# Fitting a nanobody to the helices of Clos_1462

How does a binder cover a surface where greasy side chains sit beside charged ones? Burying hydrocarbon is generally favorable, but a carboxylate stripped of water needs a new polar partner. This site on the UPF0122 protein Clos_1462, from Eubacteriales, poses both problems on a mostly helical face. All structures and binding effects here are computed, not measured in a laboratory.

Target sequence: MLQKTIEISVLYDYYNQLLTEKQSDIIDLYYNQDLSLGEIAEEFNISRQAVYDMLKRTEKLLYQYEEKLGFIELLKTKNQKISRILDRVIELENKLNLDSHEELQQKISEIKGELDHFLNT

Starting nanobody: QVQLVESGGGLVQPGGSLRLSCAASGFPIGDNLMIWVRQAPGKGPEWIAYIFFNVNRIRDDSTKGRFTISRDNAKNTLYLQMTSLKPEDTALYYCARLELLEGDGVYRGPGTQVTVSS

Predicted structure:
């Protein structure tokens, strides 16, 4: 399925350092380089069935890494969290009296700038 | 509402180049998994490239150094630069947003035709 093929490639790019070299190579050859099971089997001098079995185990492992570690989910929610913090900093800045707290106002403005930069990069 | 509109396709001779564009509206492309897919006549869809946050990849069967994916977050536009085009690259090319690990999350554009022929 097209969606599964892309998902495995993305998971591989985020989690390949947690795989053995052989697991990593077989996933990359099949999903990213589009080699057939037979071509990979010849490359590693093993059966087509052994390649298929390793692919299926490694696919499952990649999904399990995201289930347990959640790096992709964290990336997707990070900007929302930072945006909420920026909103609170803006609210705090609006409540401060500018004449009474110039040094504090400058610090708040610097924090705003850093958060805004992070959201836009 | 989510919309994707591709452009930049056309008729080109073998060895030529094209740059495809995908203008997105209704969501920020920089926070989403964006992909290029092609579908040749009589064949199933074939993903070509993706970009997701700061990671991207060209699928190697389409590549030998010929295709590049990029985006411009300020213009909310995704690109596919194609060079050294071959007749085998003839296909309908479309961009899509894929909801990773969440099931029914594919939004695609209508596509732009690329025809490589003398």
């Amino acid at each position: 399925m097209l969606q599964k093929t892309i998902e495995i490639s993305v998971l591989y790019d985020y989690y390949n350092q947690l795989l053995t070299e052989k697991q990593s190579d077989i996933i990359d050859l099949y999903y990213n380089q589009d080699l057939s099971l037979g071509e990979i089997a010849e490359e590693f001098n093993i059966s087509r069935q052994a390649v298929y079995d390793m692919l299926k185990r490694t696919e499952k492992l990649l999904y399990q890494y995201e289930e347990k570690l959640g790096f992709i989910e964290l990336l997707k929610t990070k900007n929302q969290k930072i945006s909420r913090i920026l909103d609170r900093v803006i609210e705090l800045e609006n409540k401060l009296n500018l004449d009474s707290h110039e040094e504090l106002q400058q610090k708040i403005s610097e924090i705003k700038g850093e958060l805004d930069h992070f959201l836009n990069t | 509402q989510v919309q994707l509109v591709e452009s930049g396709g056309g008729l080109v001779q073998p060895g030529g180049s094209l740059r495809l564009s995908c203008a997105a509206s209704g969501f920020p492309i920089g926070d989403n998994l964006m992909i290029w897919v092609r579908q040749a006549p009589g064949k199933g869809p074939e993903w070509i490239a993706y970009i997701f946050f700061n990671v991207n990849r060209i699928r190697d069967d389409s590549t030998k150094g010929r295709f590049t994916i990029s985006r411009d977050n300020a213009k909310n536009t995704l690109y596919l630069q194609m060079t050294s085009l071959k007749p085998e690259d003839t296909a309908l090319y479309y961009c899509a947003r894929l909801e990773l690990l969440e099931g029914d999350g594919v939004y695609r554009g209508p596509g732009t035709q690329v025809t490589v022929s003398s």

Numbering runs sequentially along each chain, not by an antibody scheme. The nanobody engages the target with its framework and its three binding loops, CDR1 to CDR3. Each mutant is built on the running best, initially the starting design, and its changes carry forward only if predicted binding improves.

## Y50R and V55Y

In CDR2, Tyr50 touches the target's Val10 and hydrogen-bonds to its Asp13, while Val55 rests against target Tyr14. With Y50R and V55Y, the nanobody is predicted to be a poorer binder than the running best.

Arg50 forms a salt bridge with target Asp13, and Tyr55 bonds to that residue's backbone. However, framework Trp47 loses target Thr5 and Ser9, so disturbed packing may outweigh the polar gains.

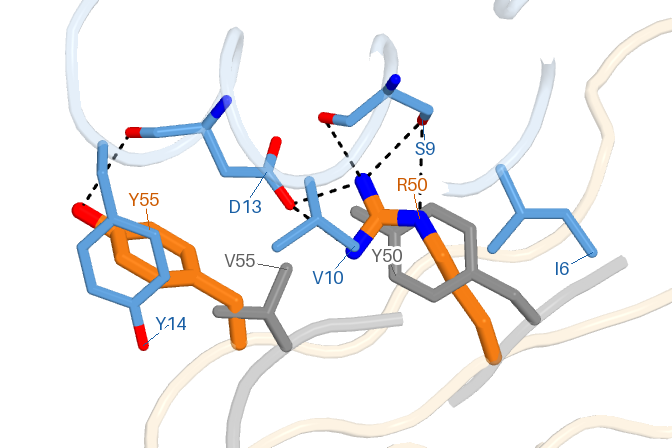
Y50R and V55Y near target Val10, Asp13 and Tyr14, with old side chains gray, new ones orange and target residues blue. Here and below, any dashes link polar atoms that lie close in one sampled model; a bond that most other predictions lack is treated as absent in the text.

## Y50H, R59K and G103I

Tyr50 again starts against target Val10 and Asp13. Arg59 in CDR2 engages the target's Tyr31 backbone, Asn32 and Asp34, and the backbone of Gly103 in CDR3 bonds to target Gln3. Calculations indicate that Y50H, R59K and G103I disfavor complex formation.

His50 keeps the bond to target Asp13, but Ile103 finds no lasting partner. Lys59 pairs with target Asp34 while losing Tyr31 and Asn32, perhaps because it lacks arginine's broad hydrogen-bonding tip.

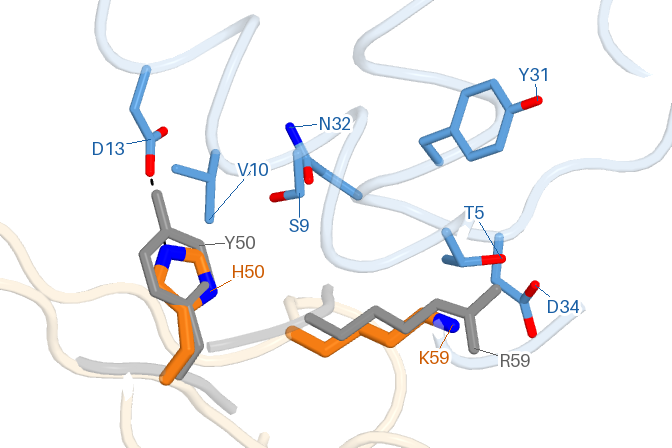
Y50H and R59K near target Val10, Asp13, Tyr31, Asn32 and Asp34.

## R59Y and L98V

Arg59 holds its salt bridge to target Asp34, and Leu98 in CDR3 lies against target Gln3 and Ile6. Per the model, binding after R59Y and L98V moves sharply downward.

No reliable pose emerges, so there are no new contacts to read. Losing the positive charge beside target Asp34 is a plausible cause.

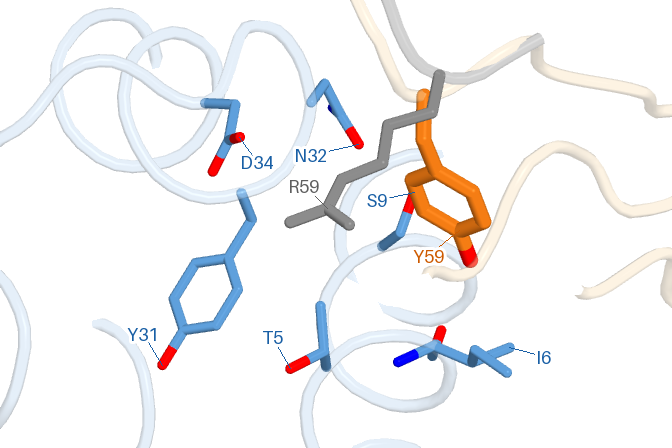
R59Y laid onto the earlier design's pose, near target Tyr31, Asn32 and Asp34.

## I35R and G103I

Ile35 in CDR1 touches target Ile6, and Gly103 bonds to target Gln3. When I35R and G103I are introduced, the modelled complex is much weaker.

The nanobody cannot be placed with confidence. Forcing a long, charged arginine into a hydrophobic contact may be responsible, though the changes are not separated.

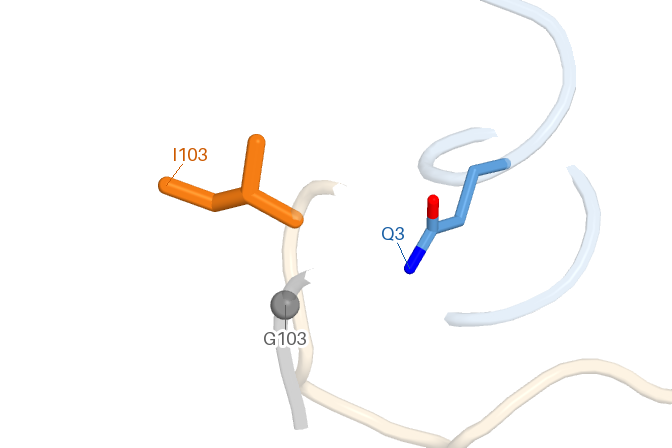
G103I beside target Gln3.

## D31L and V55R

Asp31 in CDR1 hydrogen-bonds to target Asn79, and Val55 touches target Tyr14. With D31L and V55R, predicted binding goes up, and this mutant becomes the running best.

Leu31 lies along target Asn79 and Ser83. Arg55 stays against target Tyr14 and adds a bond to the Asp13 backbone. Either change could help; leucine may spare the cost of partly burying an acid.

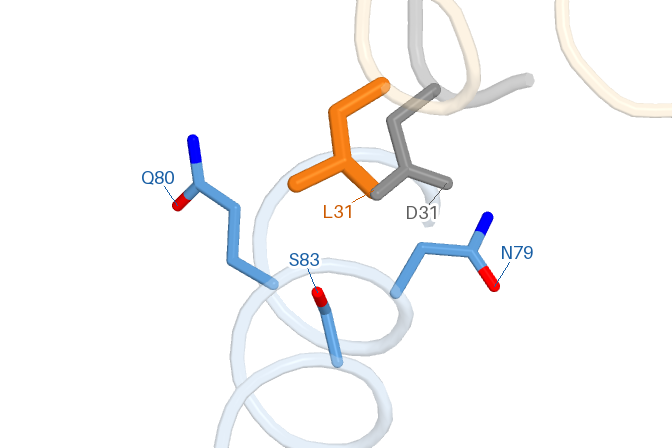
D31L near target Asn79, Gln80 and Ser83.

## N54Y and R55E

Asn54 in CDR2 hydrogen-bonds to target Tyr14, while Arg55 meets target Asp13 and Tyr14. N54Y with R55E is predicted to be neutral for binding.

Tyr54 reaches target Tyr14, Phe71 and Leu75, while Glu55 brings a negative charge close to target Asp13. Added packing may offset repulsion, or neither may matter much.

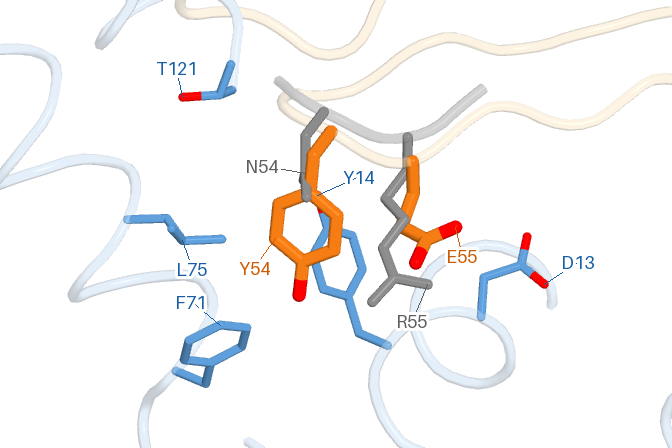
N54Y and R55E near target Asp13, Tyr14, Phe71 and Leu75.

## L31Y and Y50I

Leu31 contacts target Asn79 and Ser83, and Tyr50 spans target Val10 and Asp13. L31Y and Y50I are expected to give a far poorer binder than the running best.

The pose is too uncertain to interpret. Isoleucine cannot supply tyrosine's hydrogen bond, and the larger ring at binder position 31 might also fit badly.

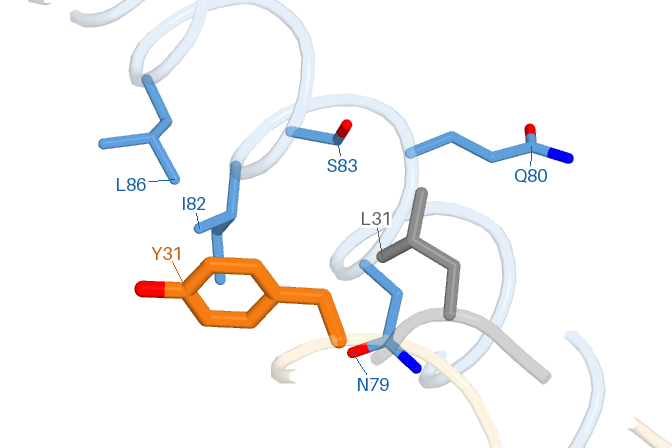
L31Y near target Asn79, Gln80 and Ser83.

## I35R, R57K and R59Y

Ile35 touches target Ile6, while Arg57 and Arg59 in CDR2 pair with target Asp13 and Asp34, respectively. Calculations indicate that I35R, R57K and R59Y strongly disfavor complex formation.

No dependable arrangement appears. I35R and R59Y each featured in an earlier steep decline, so this says little about lysine at 57.

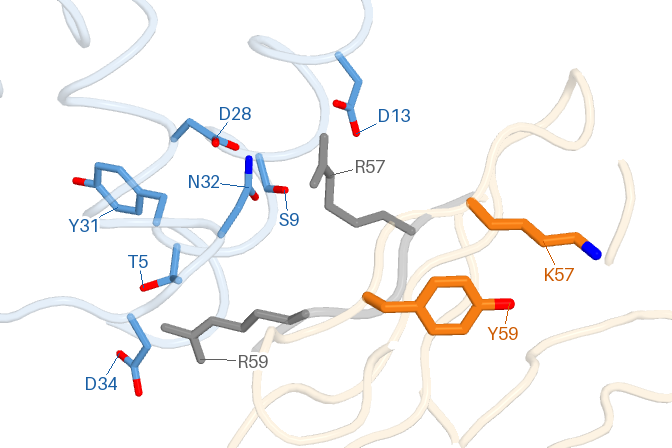
R57K and R59Y laid onto the earlier design's pose, near target Asp13, Asp28, Asn32 and Asp34.

## L31S, R55V and V106E

Leu31 touches target Asn79 and Ser83, Arg55 meets target Asp13 and Tyr14, and Val106 in CDR3 has no consistent partner. Per the model, binding after L31S, R55V and V106E hardly moves.

Ser31 hydrogen-bonds to target Asn79, Val55 sits against target Asp13 and Tyr14, and Glu106 stays unengaged. Since valine returns at no apparent cost, the earlier gain may owe more to removing Asp31 than to adding Arg55.

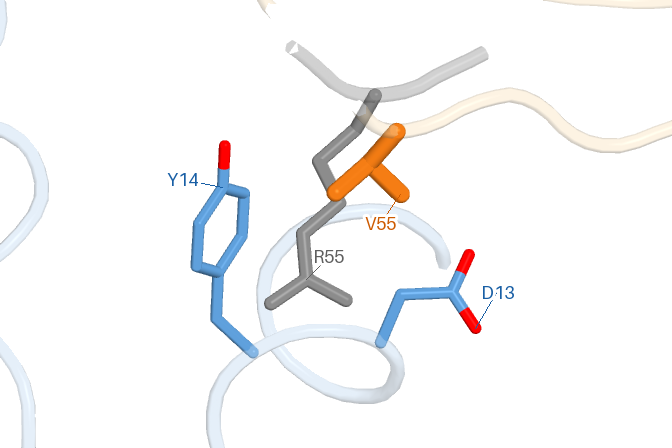
R55V beside target Asp13 and Tyr14.

## N54G, R55I and L98V

Asn54 bonds to target Tyr14, Arg55 to the target's Asp13 backbone, and Leu98 touches target Gln3 and Ile6. When N54G, R55I and L98V are introduced, the modelled complex is about as tight as before.

Ile55 contacts target Tyr14, Gly54 grazes target Thr121, and Val98 only brushes leucine's former partners. New contacts from binder Gly105 and Val106 to target Gln3 may compensate. Tolerance of L98V here points toward R59Y as the problem in their earlier pairing.

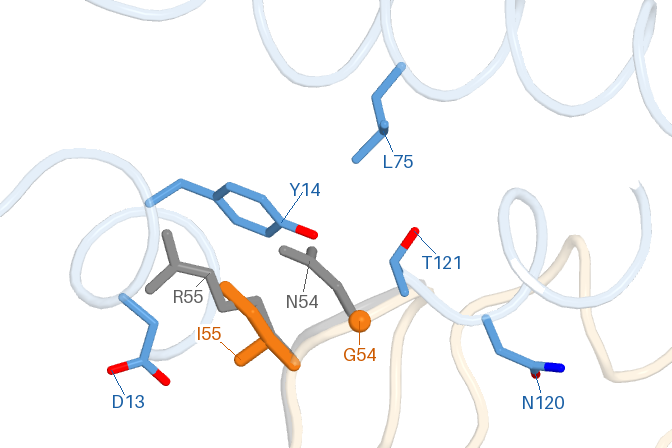
R55I and N54G near target Asp13, Tyr14 and Thr121.

## F52L, N56I and L101F

In CDR2, Phe52 touches target Val10, Tyr14 and Ile72, while Asn56 has no regular contact. Leu101 in CDR3 meets target Tyr63 and Glu66, and its backbone bonds to target Glu7. With F52L, N56I and L101F, predicted binding goes up, making this the running best.

Phe101 keeps those contacts and also reaches target Leu11. Leu52 only skims the surface, and Ile56 stays unengaged. The ring at 101 plausibly fills its site better, although no mutant isolates it.

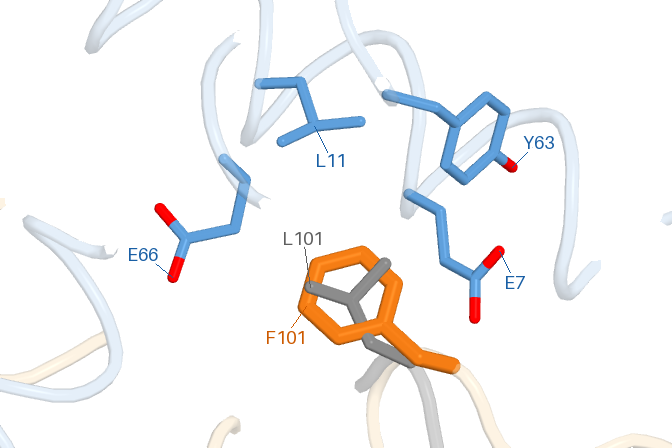
L101F among target Glu7, Leu11, Tyr63 and Glu66.

## L33E, R57A and G103S

Leu33 in CDR1 covers target Val10, Arg57 pairs with target Asp13 and touches Asn32, and Gly103 grazes target Gln3. Together, L33E, R57A and G103S are predicted to be highly unfavorable for binding.

Glu33 and Ser103 make no lasting contact, and Ala57 scarcely reaches target Asp13. Binder Arg55 takes over the salt bridge, apparently without making up for the lost interactions.

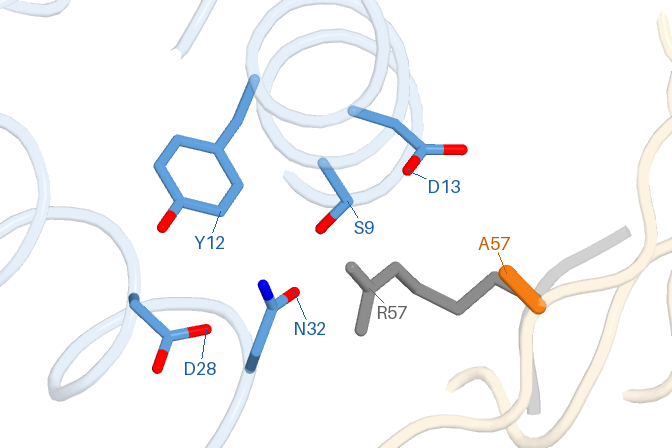
R57A near target Asp13, Asp28 and Asn32.

## L98Q and G103Y

Leu98 rests on target Gln3 and Ile6, with Gly103 just reaching the same glutamine. L98Q and G103Y give a binder predicted to be on par with the running best.

Gln98 retains the packing and bonds to the target's Gln3 backbone, while Tyr103 finds no stable partner. Binder Glu99 and Gly105 lose their bonds to that glutamine, suggesting an even trade.

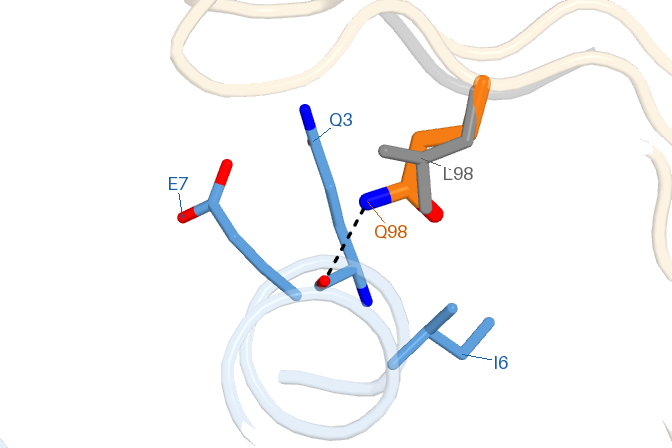
L98Q near target Gln3, Ile6 and Glu7.

## L52M and R57N

Leu52 lightly touches target Val10, Tyr14 and Ile72, and Arg57 engages target Asp13 and Asn32. Calculations indicate that L52M and R57N strongly disfavor complex formation.

Met52 contacts target Tyr14, but Asn57 only brushes target Asn32. Binder Tyr50 and Arg59 also lose hydrogen bonds, even as Arg55 pairs with target Asp13. Arg57 may therefore help organize the surrounding polar network.

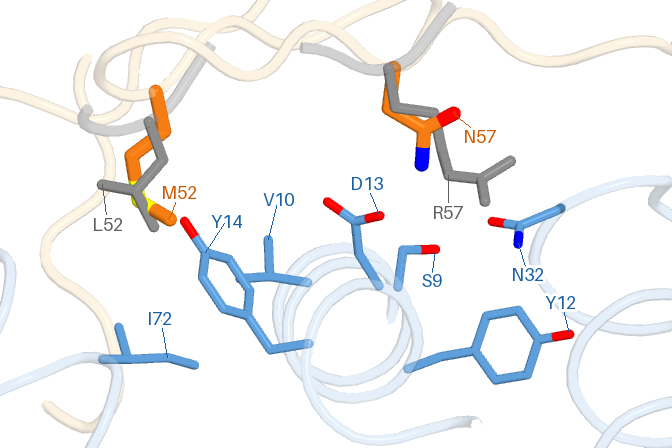
R57N and L52M near target Val10, Asp13, Tyr14 and Asn32.

## L31D, R55V and F101Y

Leu31 now spans target Asn79, Gln80 and Ser83, Arg55 meets target Asp13 and Tyr14, and Phe101 lies against target Leu11, Tyr63 and Glu66. Per the model, binding after L31D, R55V and F101Y moves downward.

Tyr101 keeps the same partners, but Asp31 loses target Ser83 and Val55 loses target Asp13. Undoing the earlier gain could explain this, although the added hydroxyl may also carry a cost.

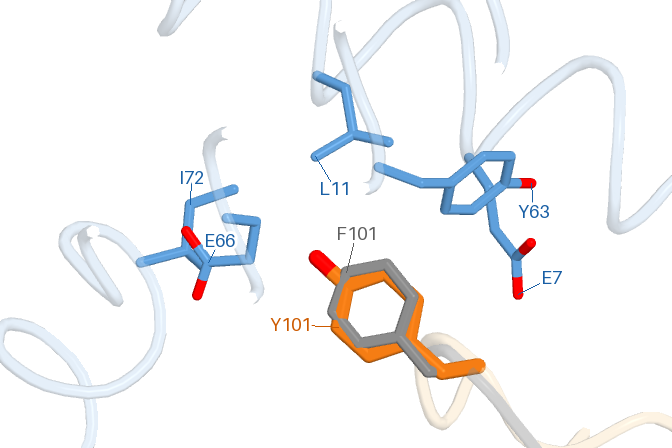
F101Y among target Glu7, Leu11, Tyr63 and Glu66.

## L33M and Y50M

Leu33 and Tyr50 both touch target Val10, with the tyrosine also bonding to target Asp13. When L33M and Y50M are introduced, the modelled complex is much weaker.

Met33 loses steady contact, and Met50 meets target Ile6 and Val10 without the hydrogen bond. Hydrophobicity alone seems insufficient for this pair of positions.

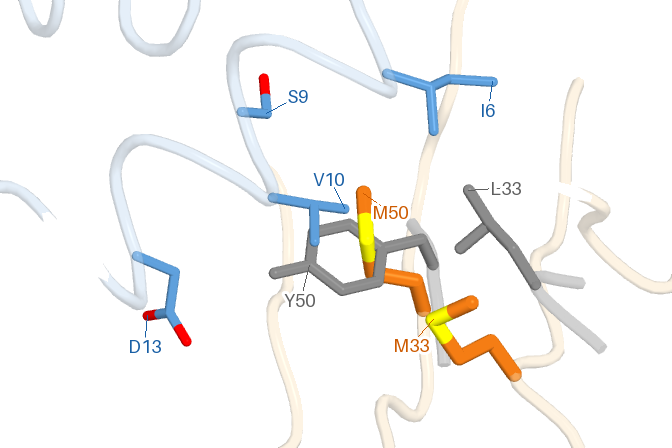
Y50M and L33M near target Ile6, Val10 and Asp13.

## L52F, R55H and L100I

Leu52 skims target Val10, Tyr14 and Ile72, Arg55 meets target Asp13 and Tyr14, and Leu100 in CDR3 touches target Glu7. With L52F, R55H and L100I, predicted binding drops steeply.

Phe52 contacts target Val10, His55 target Val10 and Asp13, and Ile100 target Gln3 and Glu7. Meanwhile, binder Leu33, Ile35 and Trp47 lose target Val10, Ile6 and Ser9, respectively. The new shapes may shift the central packing, but no single change can be blamed.

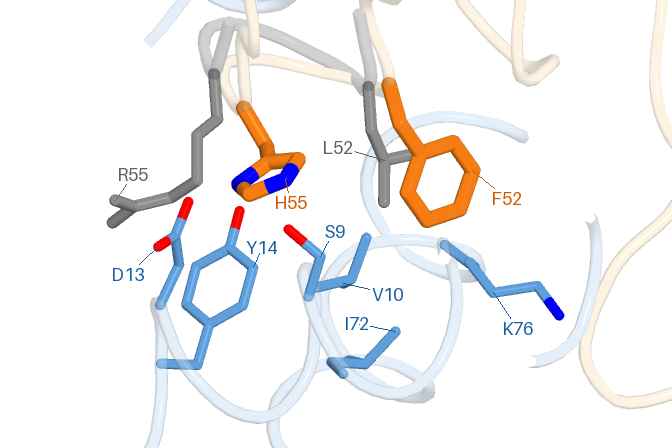
R55H and L52F near target Val10, Asp13 and Tyr14.

## L98A and G103V

Leu98 contacts target Gln3 and Ile6, and Gly103 grazes target Gln3. L98A with G103V is predicted to be neutral for binding.

Neither new residue holds a contact, while binder Tyr50 gains one with target Ile6. The leucine's packing appears dispensable.

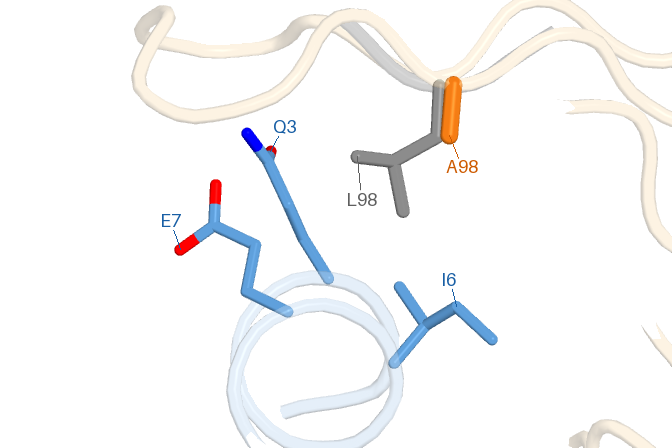
L98A near target Gln3, Ile6 and Glu7.

## What this target wants

The overall best design carries D31L, F52L, V55R, N56I and L101F. It is predicted to bind far better than the start, with a confidently modelled interface.

Final nanobody: QVQLVESGGGLVQPGGSLRLSCAASGFPIGLNLMIWVRQAPGKGPEWIAYILFNRIRIRDDSTKGRFTISRDNAKNTLYLQMTSLKPEDTALYYCARLELFEGDGVYRGPGTQVTVSS

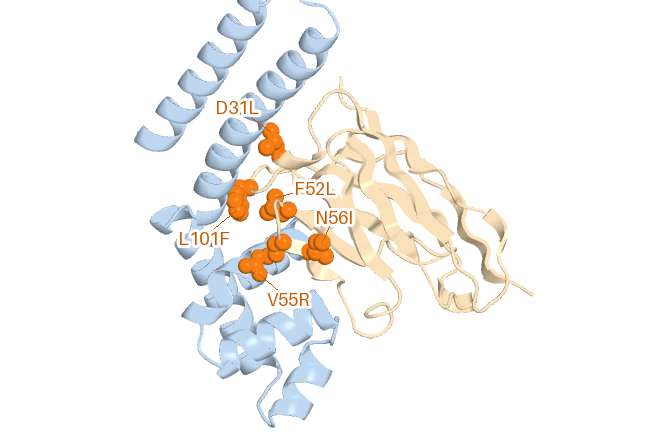
The final complex, with the target pale blue, the binder pale orange and side chains that differ from the start as orange spheres.

Because every mutant combines changes, preferences at single positions remain inferences. The predictions favor a hydrophobic center, where binder Leu33, Ile35, Val37 and Trp47 cover target Leu2, Ile6 and Val10. Beside it, they favor specific partners for the acids: binder Tyr50 and Arg57 for target Asp13, and binder Arg59 for target Asp34.

Farther out, they favor a modest, uncharged side chain such as leucine or serine at binder position 31, and phenylalanine at 101 against target Leu11 and Tyr63. Binder positions 54, 55, 98 and 103 each accept several side chains.

The predictions argue against putting charge at binder positions 33 or 35, replacing Tyr50, or giving up the arginines at 57 and 59. They favor adding contacts at the edges while keeping the central packing and its neighboring salt bridges intact.